Engineer: What surface does the binder cover on this target, an ABM domain-containing protein from Bdelloidea?

Analyst: A mostly helical patch, bordered by loops and strand, that mixes hydrophobic and charged side chains. Every structure and binding effect here is computed, not measured.

Engineer: The target sequence is: MSSSTVVVVAHVYCRADQMENILSVLRTLTAATRTEPGCIKYDLHQDLSDEKHLTFIEEWENEEALKLHFRTEHFKHGNEQIQAASAKPVEIFKYKKLL

The starting minibinder, 65 residues long, is: MSSKLAMEIIDLFIIVNRIMWEVFVKNGPGSPEEQKKQNDDVMEVFNKLMDLAEEIEEKEKEEKQ

A model of the two together, with the target as the first chain:
Amino acid sequence: MSSSTVVVVAHVYCRADQMENILSVLRTLTAATRTEPGCIKYDLHQDLSDEKHLTFIEEWENEEALKLHFRTEHFKHGNEQIQAASAKPVEIFKYKKLL
Amino acid sequence: MSSKLAMEIIDLFIIVNRIMWEVFVKNGPGSPEEQKKQNDDVMEVFNKLMDLAEEIEEKEKEEKQ
């Protein structure tokens, strides 16, 4: 119908000594998130120029789906673990898909 | 209306993270203890606001019934 989904890009900057731990956490978070109604895409990427820089590219059917995602236990737990493992603050960007 | 409130809180959380990033770029991370406290405080505020928005949503549904 419409291409007006909500896209989220989240940059995670992991401390060197937390890479194995955070990847384990993010695998669990990703699996749970992909089961949520309204989750179209939830993919983790690693920066080829900085292996400690990880980026989620997400797509949600609408803002309601994103709201419900933020209320899930797997998000709350995953986000807490991300913050604990991060060397820098997380960067989060929300977009309207235009094309 | 309360569904809009929850999204506004999420949008504010995104802005707060962006501000923290900008401060980090200008000033560096601070001590590990300062970083942890800052992160914990932001998450505490966010979670409390989201819980409040949920309570308001629940009350609005009860009033419509």
């Amino acid at each position: 119908m419409s291409s007006s989904t909500v896209v989220v890009v989240a940059h995670v900057y992991c401390r060197a000594d937390q890479m194995e731990n955070i990847l384990s956490v993010l695998r669990t978070l990703t699996a749970a998130t992909r089961t949520e109604p309204g989750c179209i895409k939830y993919d983790l990427h690693q920066d080829l120029s900085d292996e400690k820089h990880l980026t989620f590219i997400e797509e949600w059917e609408n803002e309601e789906a994103l709201k419900l995602h933020f209320r899930t236990e797997h998000f709350k737990h995953g986000n807490e673990q991300i913050q604990a493992a991060s060397a820098k603050p997380v960067e989060i960007f929300k977009y309207k898909k235009l094309l | 209306m309360s569904s809009k409130l929850a999204m506004e809180i999420i949008d504010l959380f995104i802005i707060v993270n962006r501000i923290m990033w900008e401060v980090f770029v200008k000033n560096g991370p601070g001590s590990p203890e300062e970083q942890k406290k800052q992160n914990d405080d932001v998450m505490e505020v966010f979670n409390k606001l989201m819980d409040l928005a949920e309570e308001i949503e629940e009350k609005e549904k009860e009033e419509k019934q």

We'll call the best design so far the template. Replaced residues are the binder's, and their contact partners are the target's. Would W21Q, in helix 1, be expected to raise or lower binding?

Analyst: The starting design has no reliable pose, so W21 has no known partners. Most likely neither: predicted binding stays about level and the pose uncertain. The template stays.

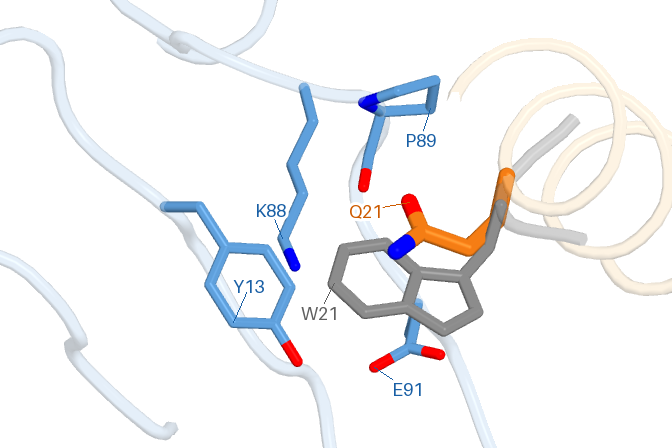
W21Q near target Y13, K88, P89 and E91, with the old side chain gray, the new one orange and target residues blue. In every panel, a dashed line is a polar contact in that particular model; the discussion ignores those that don't recur across predictions.

Engineer: Predict the direction in which M50L, in helix 2, shifts affinity.

Analyst: M50's partners are equally uncertain. Predicted affinity drops, and without a dependable pose I can't say why.

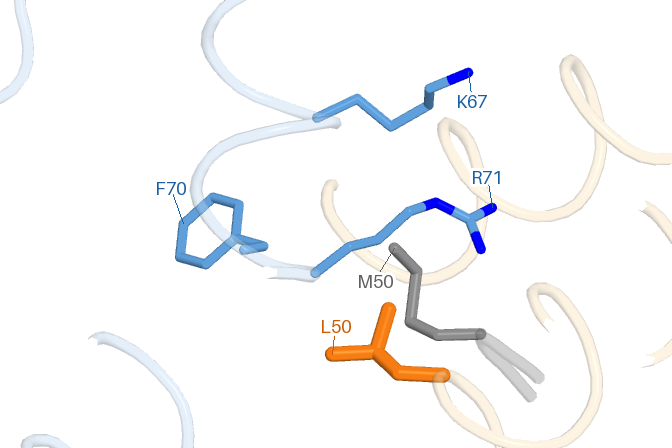
M50L with target K67, F70 and R71.

Engineer: Is R18L, in helix 1, something I'd regret ordering?

Analyst: R18 can't be placed against the target either. Not really; predicted binding is about unchanged, and removing the charge doesn't settle the pose.

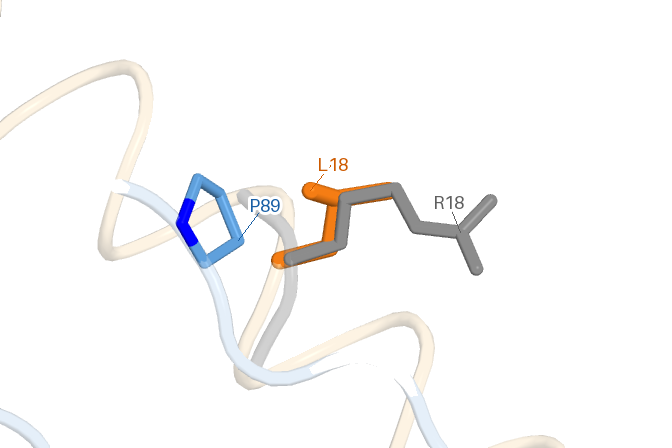
R18L near target P89, with the old binder laid onto the new pose.

Engineer: Tell me what F13I, also in helix 1, does to computed affinity.

Analyst: F13 has no trustworthy contacts to go on. The replacement is predicted to lower affinity, with no clear structure to explain it.

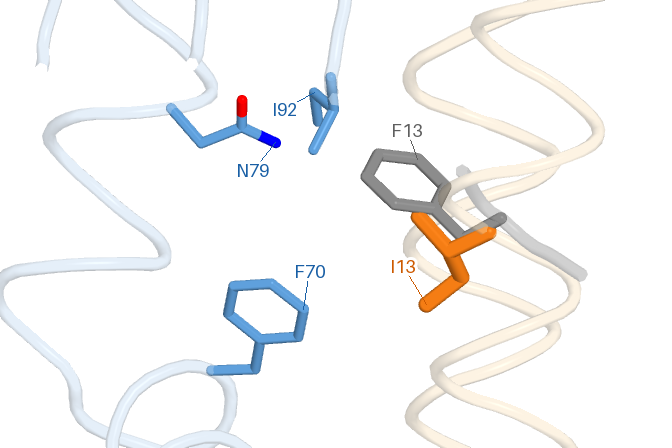
F13I with target F70, N79 and I92.

Engineer: Describe how M20L, on the same helix, is predicted to bind compared with the template.

Analyst: M20's surroundings are unresolved. The variant is expected to bind much as the template does. L20 rests against P89, to no evident benefit, so we keep the starting design.

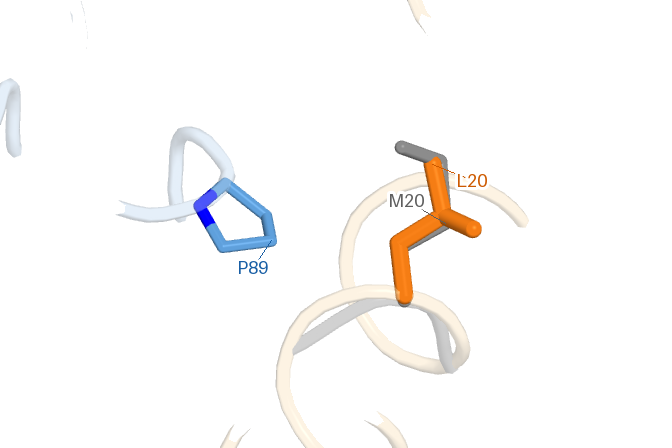
M20L with target P89.

Engineer: Which better describes S3N+N39Y, one replacement in each helix: a stronger predicted binder or a weaker one?

Analyst: Neither old residue has established partners. It is a far stronger predicted binder and becomes the template. In a now credible pose, N3 touches E63, while Y39 lies against K76 and E80 and hydrogen-bonds to their backbone and to N79. Tyrosine's ring and hydroxyl plausibly anchor helix 2, but the trial can't apportion credit between the replacements.

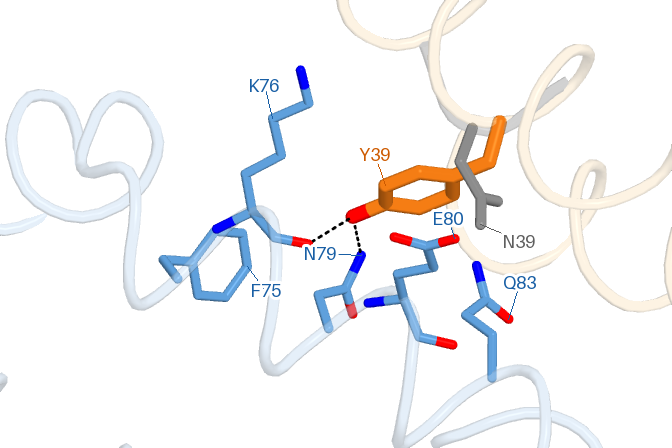
N39Y with target F75, K76, N79, E80 and Q83, the old binder laid onto the new pose.

Engineer: Would F13H+V25M be expected to raise or lower binding? In helix 1, F13 sits against F70 and F75, and V25 against Q83.

Analyst: It is predicted to lower it sharply. Both new residues keep those partners, though Y39 loses its bond to E80's backbone. Polar histidine may suit the aromatic patch poorly, but M25 could contribute.

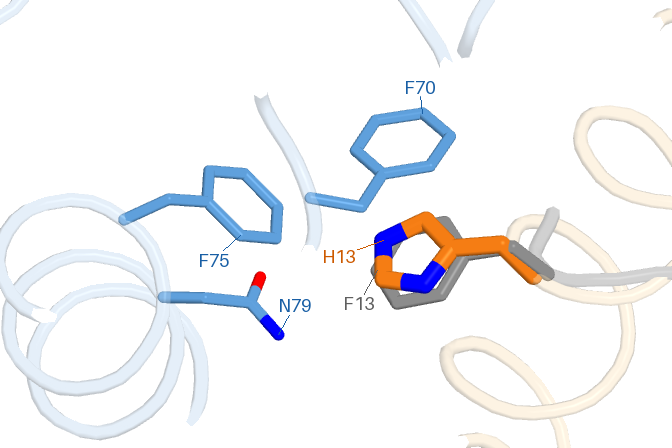
F13H with target F70, F75 and N79.

Engineer: Which way does F13K shift predicted affinity, putting lysine where that ring meets F70 and F75?

Analyst: Steeply downward, by prediction, and the pose becomes unreliable. A charge is probably costly to bury among phenylalanines.

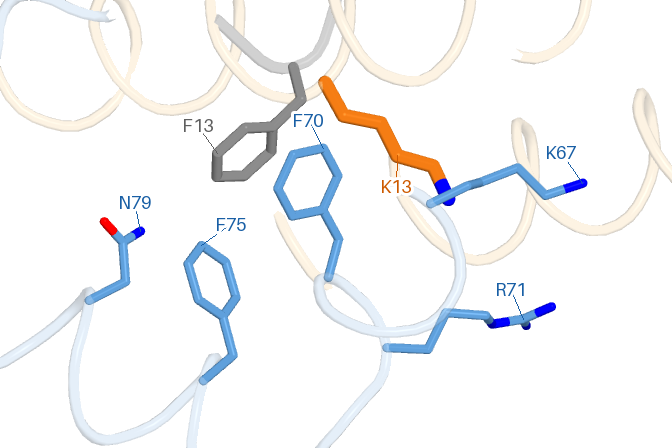
F13K laid onto the earlier design's pose, with target K67, F70, R71, F75 and N79.

Engineer: Would I regret ordering D40Q+F46L? In helix 2, D40 forms a salt bridge with K76 near the like-charged E80, and F46 leans on F70.

Analyst: Probably; predicted binding gets much worse. Neither new residue keeps a steady contact, and the binder's M50 leaves K67. The lost charge pair, the lost ring or both could be responsible.

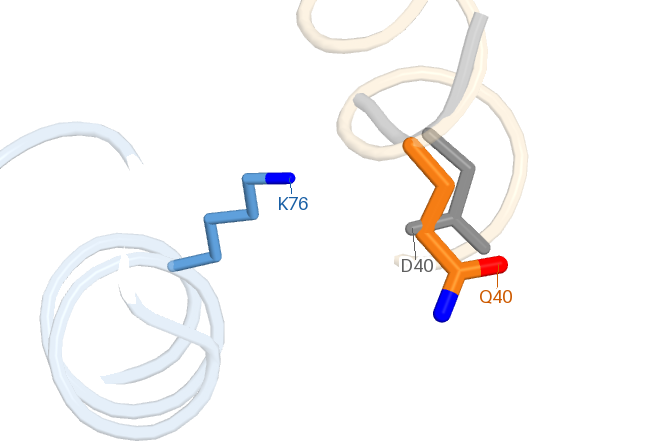
D40Q with target K76.

Engineer: Tell me what M43Y does to modelled affinity. M43, in helix 2, lies against K76.

Analyst: It raises predicted affinity greatly and is carried into the template. Y43 nestles against F75 and K76 and hydrogen-bonds to the backbone of F70, R71 and T72, while the binder's N47 gains a bond to R71. Tyrosine seems to satisfy backbone groups that methionine cannot, outweighing helix 1 contacts lost at E63 and K67.

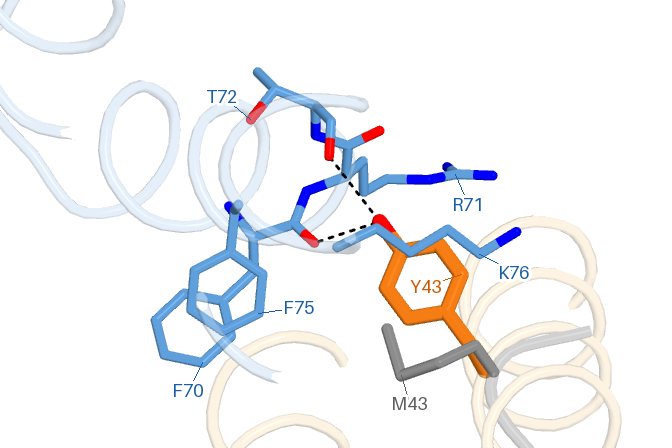
M43Y with target F70, R71, T72, F75 and K76.

Engineer: How is R18I+F46M expected to bind compared with this template? R18 touches P89, and F46 touches F70.

Analyst: More weakly, in the prediction. I18 still reaches P89, but M46 lets go of F70. Helix 1 regains contacts at E63 and K67, while Y43 loses its bonds to R71 and T72. I suspect the missing ring, though it isn't tested alone.

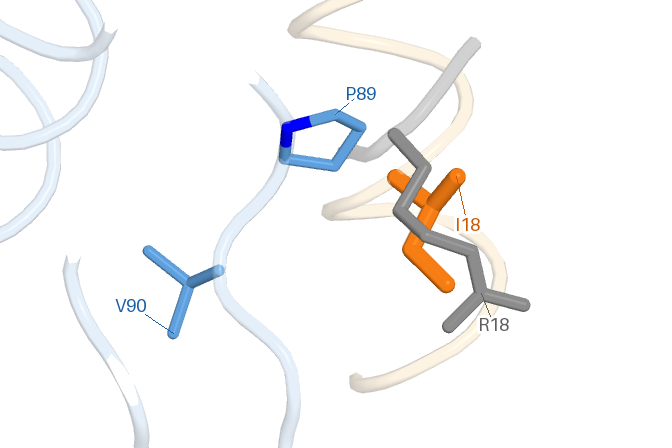
R18I with target P89 and V90.

Engineer: Is F13M predicted to be a stronger binder or a weaker one, with methionine replacing the ring beside F70 and F75?

Analyst: A weaker one, as modelled. M13 leaves both phenylalanines and only grazes N79, suggesting that hydrophobicity alone isn't enough.

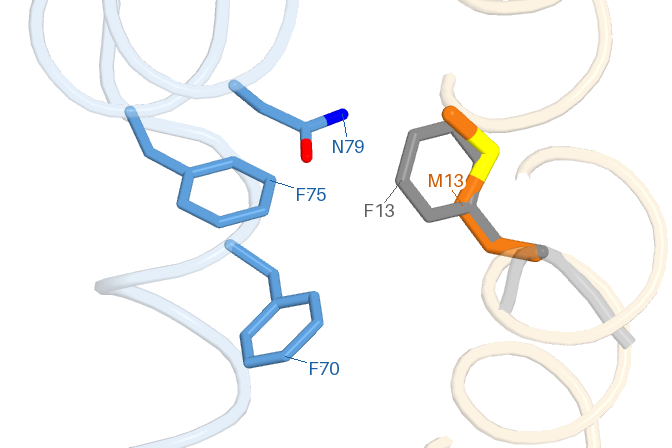
F13M with target F70, F75 and N79.

Engineer: On this template, where F13 meets F70 and F75, would F13I be expected to raise or lower binding?

Analyst: Lower it greatly, the prediction says. I13 retains F70 but misses F75, and the binder's F46 also loses F70. A shorter, branched side chain probably can't span the patch.

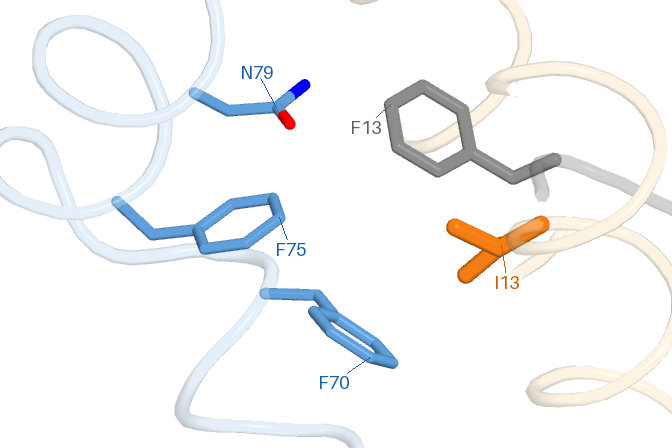
F13I with target F70, F75 and N79.

Engineer: Predict the direction for I14V. I14, in helix 1, rests on the strand residue I92.

Analyst: Neither direction; computed affinity stays about the same. V14 still reaches I92, so the extra carbon seems dispensable. The template keeps isoleucine.

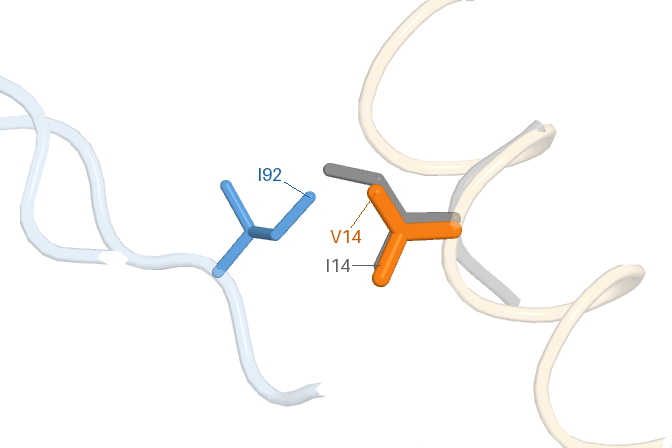
I14V with target I92.

Engineer: Is D51N an order I'd regret? D51, in helix 2, forms a salt bridge with R71.

Analyst: Probably; binding is computed to be far worse. N51 has no lasting contact, the pose shifts, and the binder's F13 leaves F70 and F75 for I92. Since asparagine is nearly aspartate's size, the charge likely holds the binder in register.

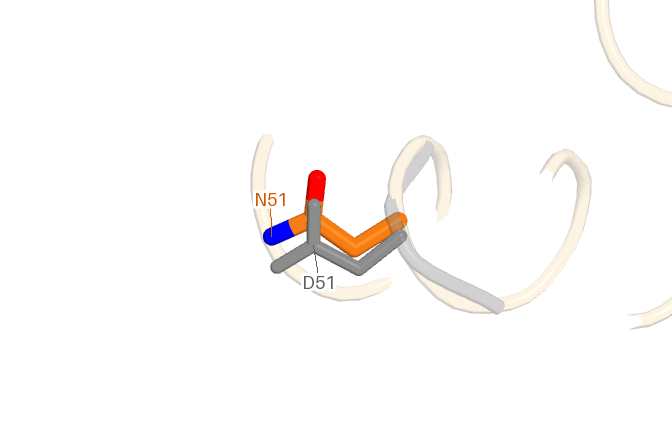
D51N, with the old binder laid onto the new pose and no target residue close enough to draw.

Engineer: What does F46Y do to computed affinity, adding a hydroxyl to the ring that touches F70?

Analyst: It lowers predicted affinity a great deal. Y46 stays on F70, but the binder's F13 loses F75, and Y43 loses its bonds to R71 and T72. The hydroxyl may crowd a closely fitted group of rings.

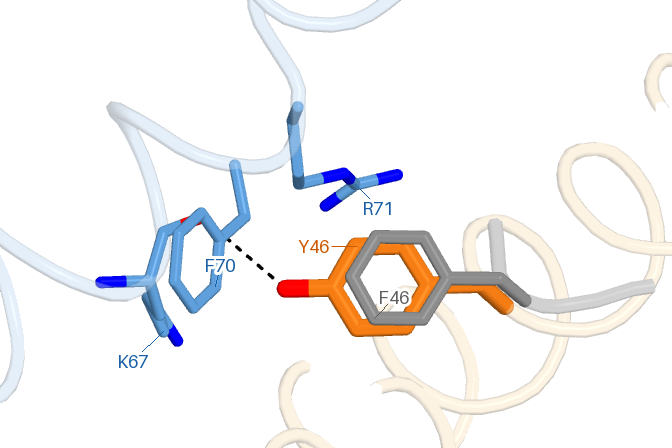
F46Y with target K67, F70 and R71.

Engineer: Describe how F13H+E54P is predicted to bind. F13 contacts F70 and F75, while E54, in helix 2, forms salt bridges with K67 and R71.

Analyst: It is expected to bind more weakly than the template. H13 only brushes F70, F75 and N79, and P54 makes no stable contact. Proline removes the charge and may distort the helix, but either replacement could explain the drop.

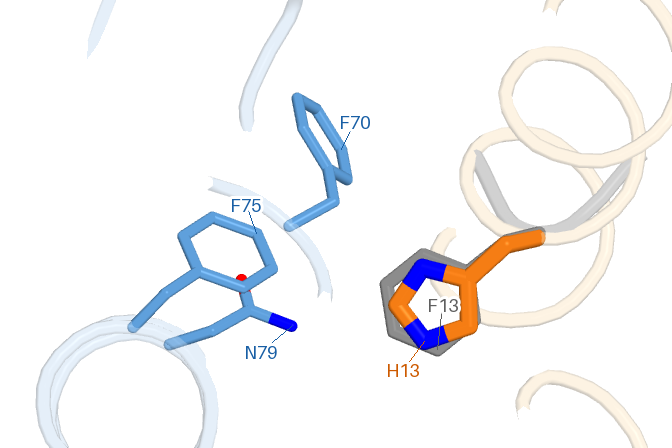
F13H with target F70, F75 and N79.

Engineer: Is D40E modelled as stronger or weaker? D40 pairs with K76, close to E80.

Analyst: Neither; it is predicted to bind about equivalently. E40 keeps the salt bridge and the unfavorable neighbor, though Y43 loses its bond to T72. Either acid seems to serve, and the template retains aspartate.

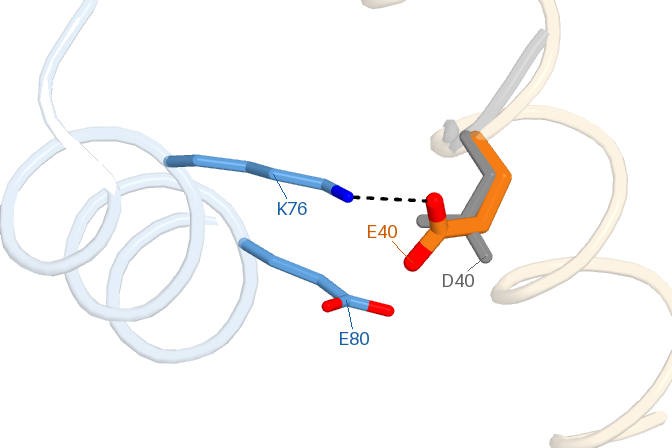
D40E with target K76 and E80.

Engineer: Would Q35Y be expected to raise or lower binding? Q35, in helix 2, has no consistent target contact.

Analyst: It is predicted to raise it, and it joins the template. Y35 settles against A84, although the binder's W21 stops packing against S86. The ring plausibly extends the interface over a small hydrophobic spot.

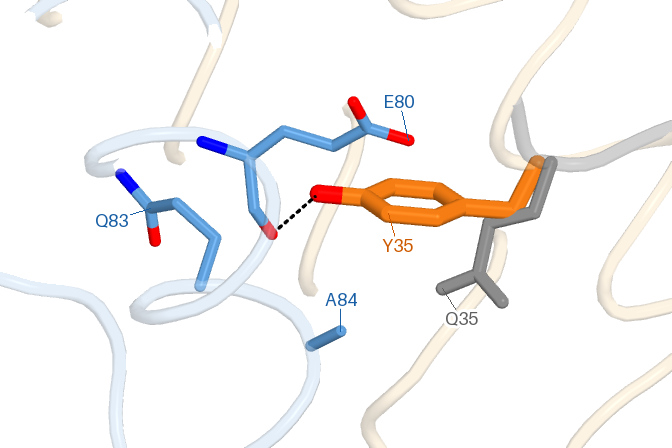
Q35Y with target E80, Q83 and A84.

Engineer: Which design is best overall?

Analyst: S3N+Q35Y+N39Y+M43Y, with a confidently modelled interface and far better predicted binding than the start: MSNKLAMEIIDLFIIVNRIMWEVFVKNGPGSPEEYKKQYDDVYEVFNKLMDLAEEIEEKEKEEKQ

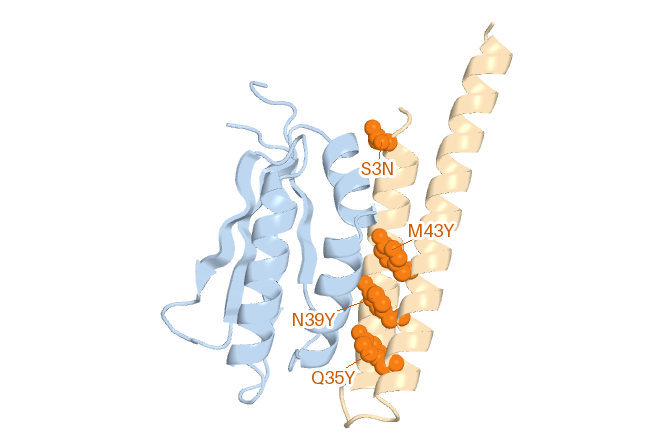
The final complex, target pale blue and binder pale orange, with side chains that differ from the start as orange spheres.

Engineer: So what does this target want from a binder?

Analyst: The predictions favor phenylalanine at binder positions 13 and 46, against target F70 and, for F13, also F75. They favor tyrosines along helix 2: Y43 bonding to the backbone from F70 to T72, Y35 covering A84, and Y39, introduced together with N3, reaching K76, N79 and E80.

Binder acids face the target's basic residues. D51 at R71 has the clearest support, while the E54 bridges to K67 and R71 and the D40 bridge to K76 are only removed alongside other replacements. Position 40 tolerates either acid, and position 14 takes isoleucine or valine against I92.

On these predictions, avoid charged, polar or non-aromatic side chains at 13, an added hydroxyl and probably loss of the ring at 46, and neutralizing D51.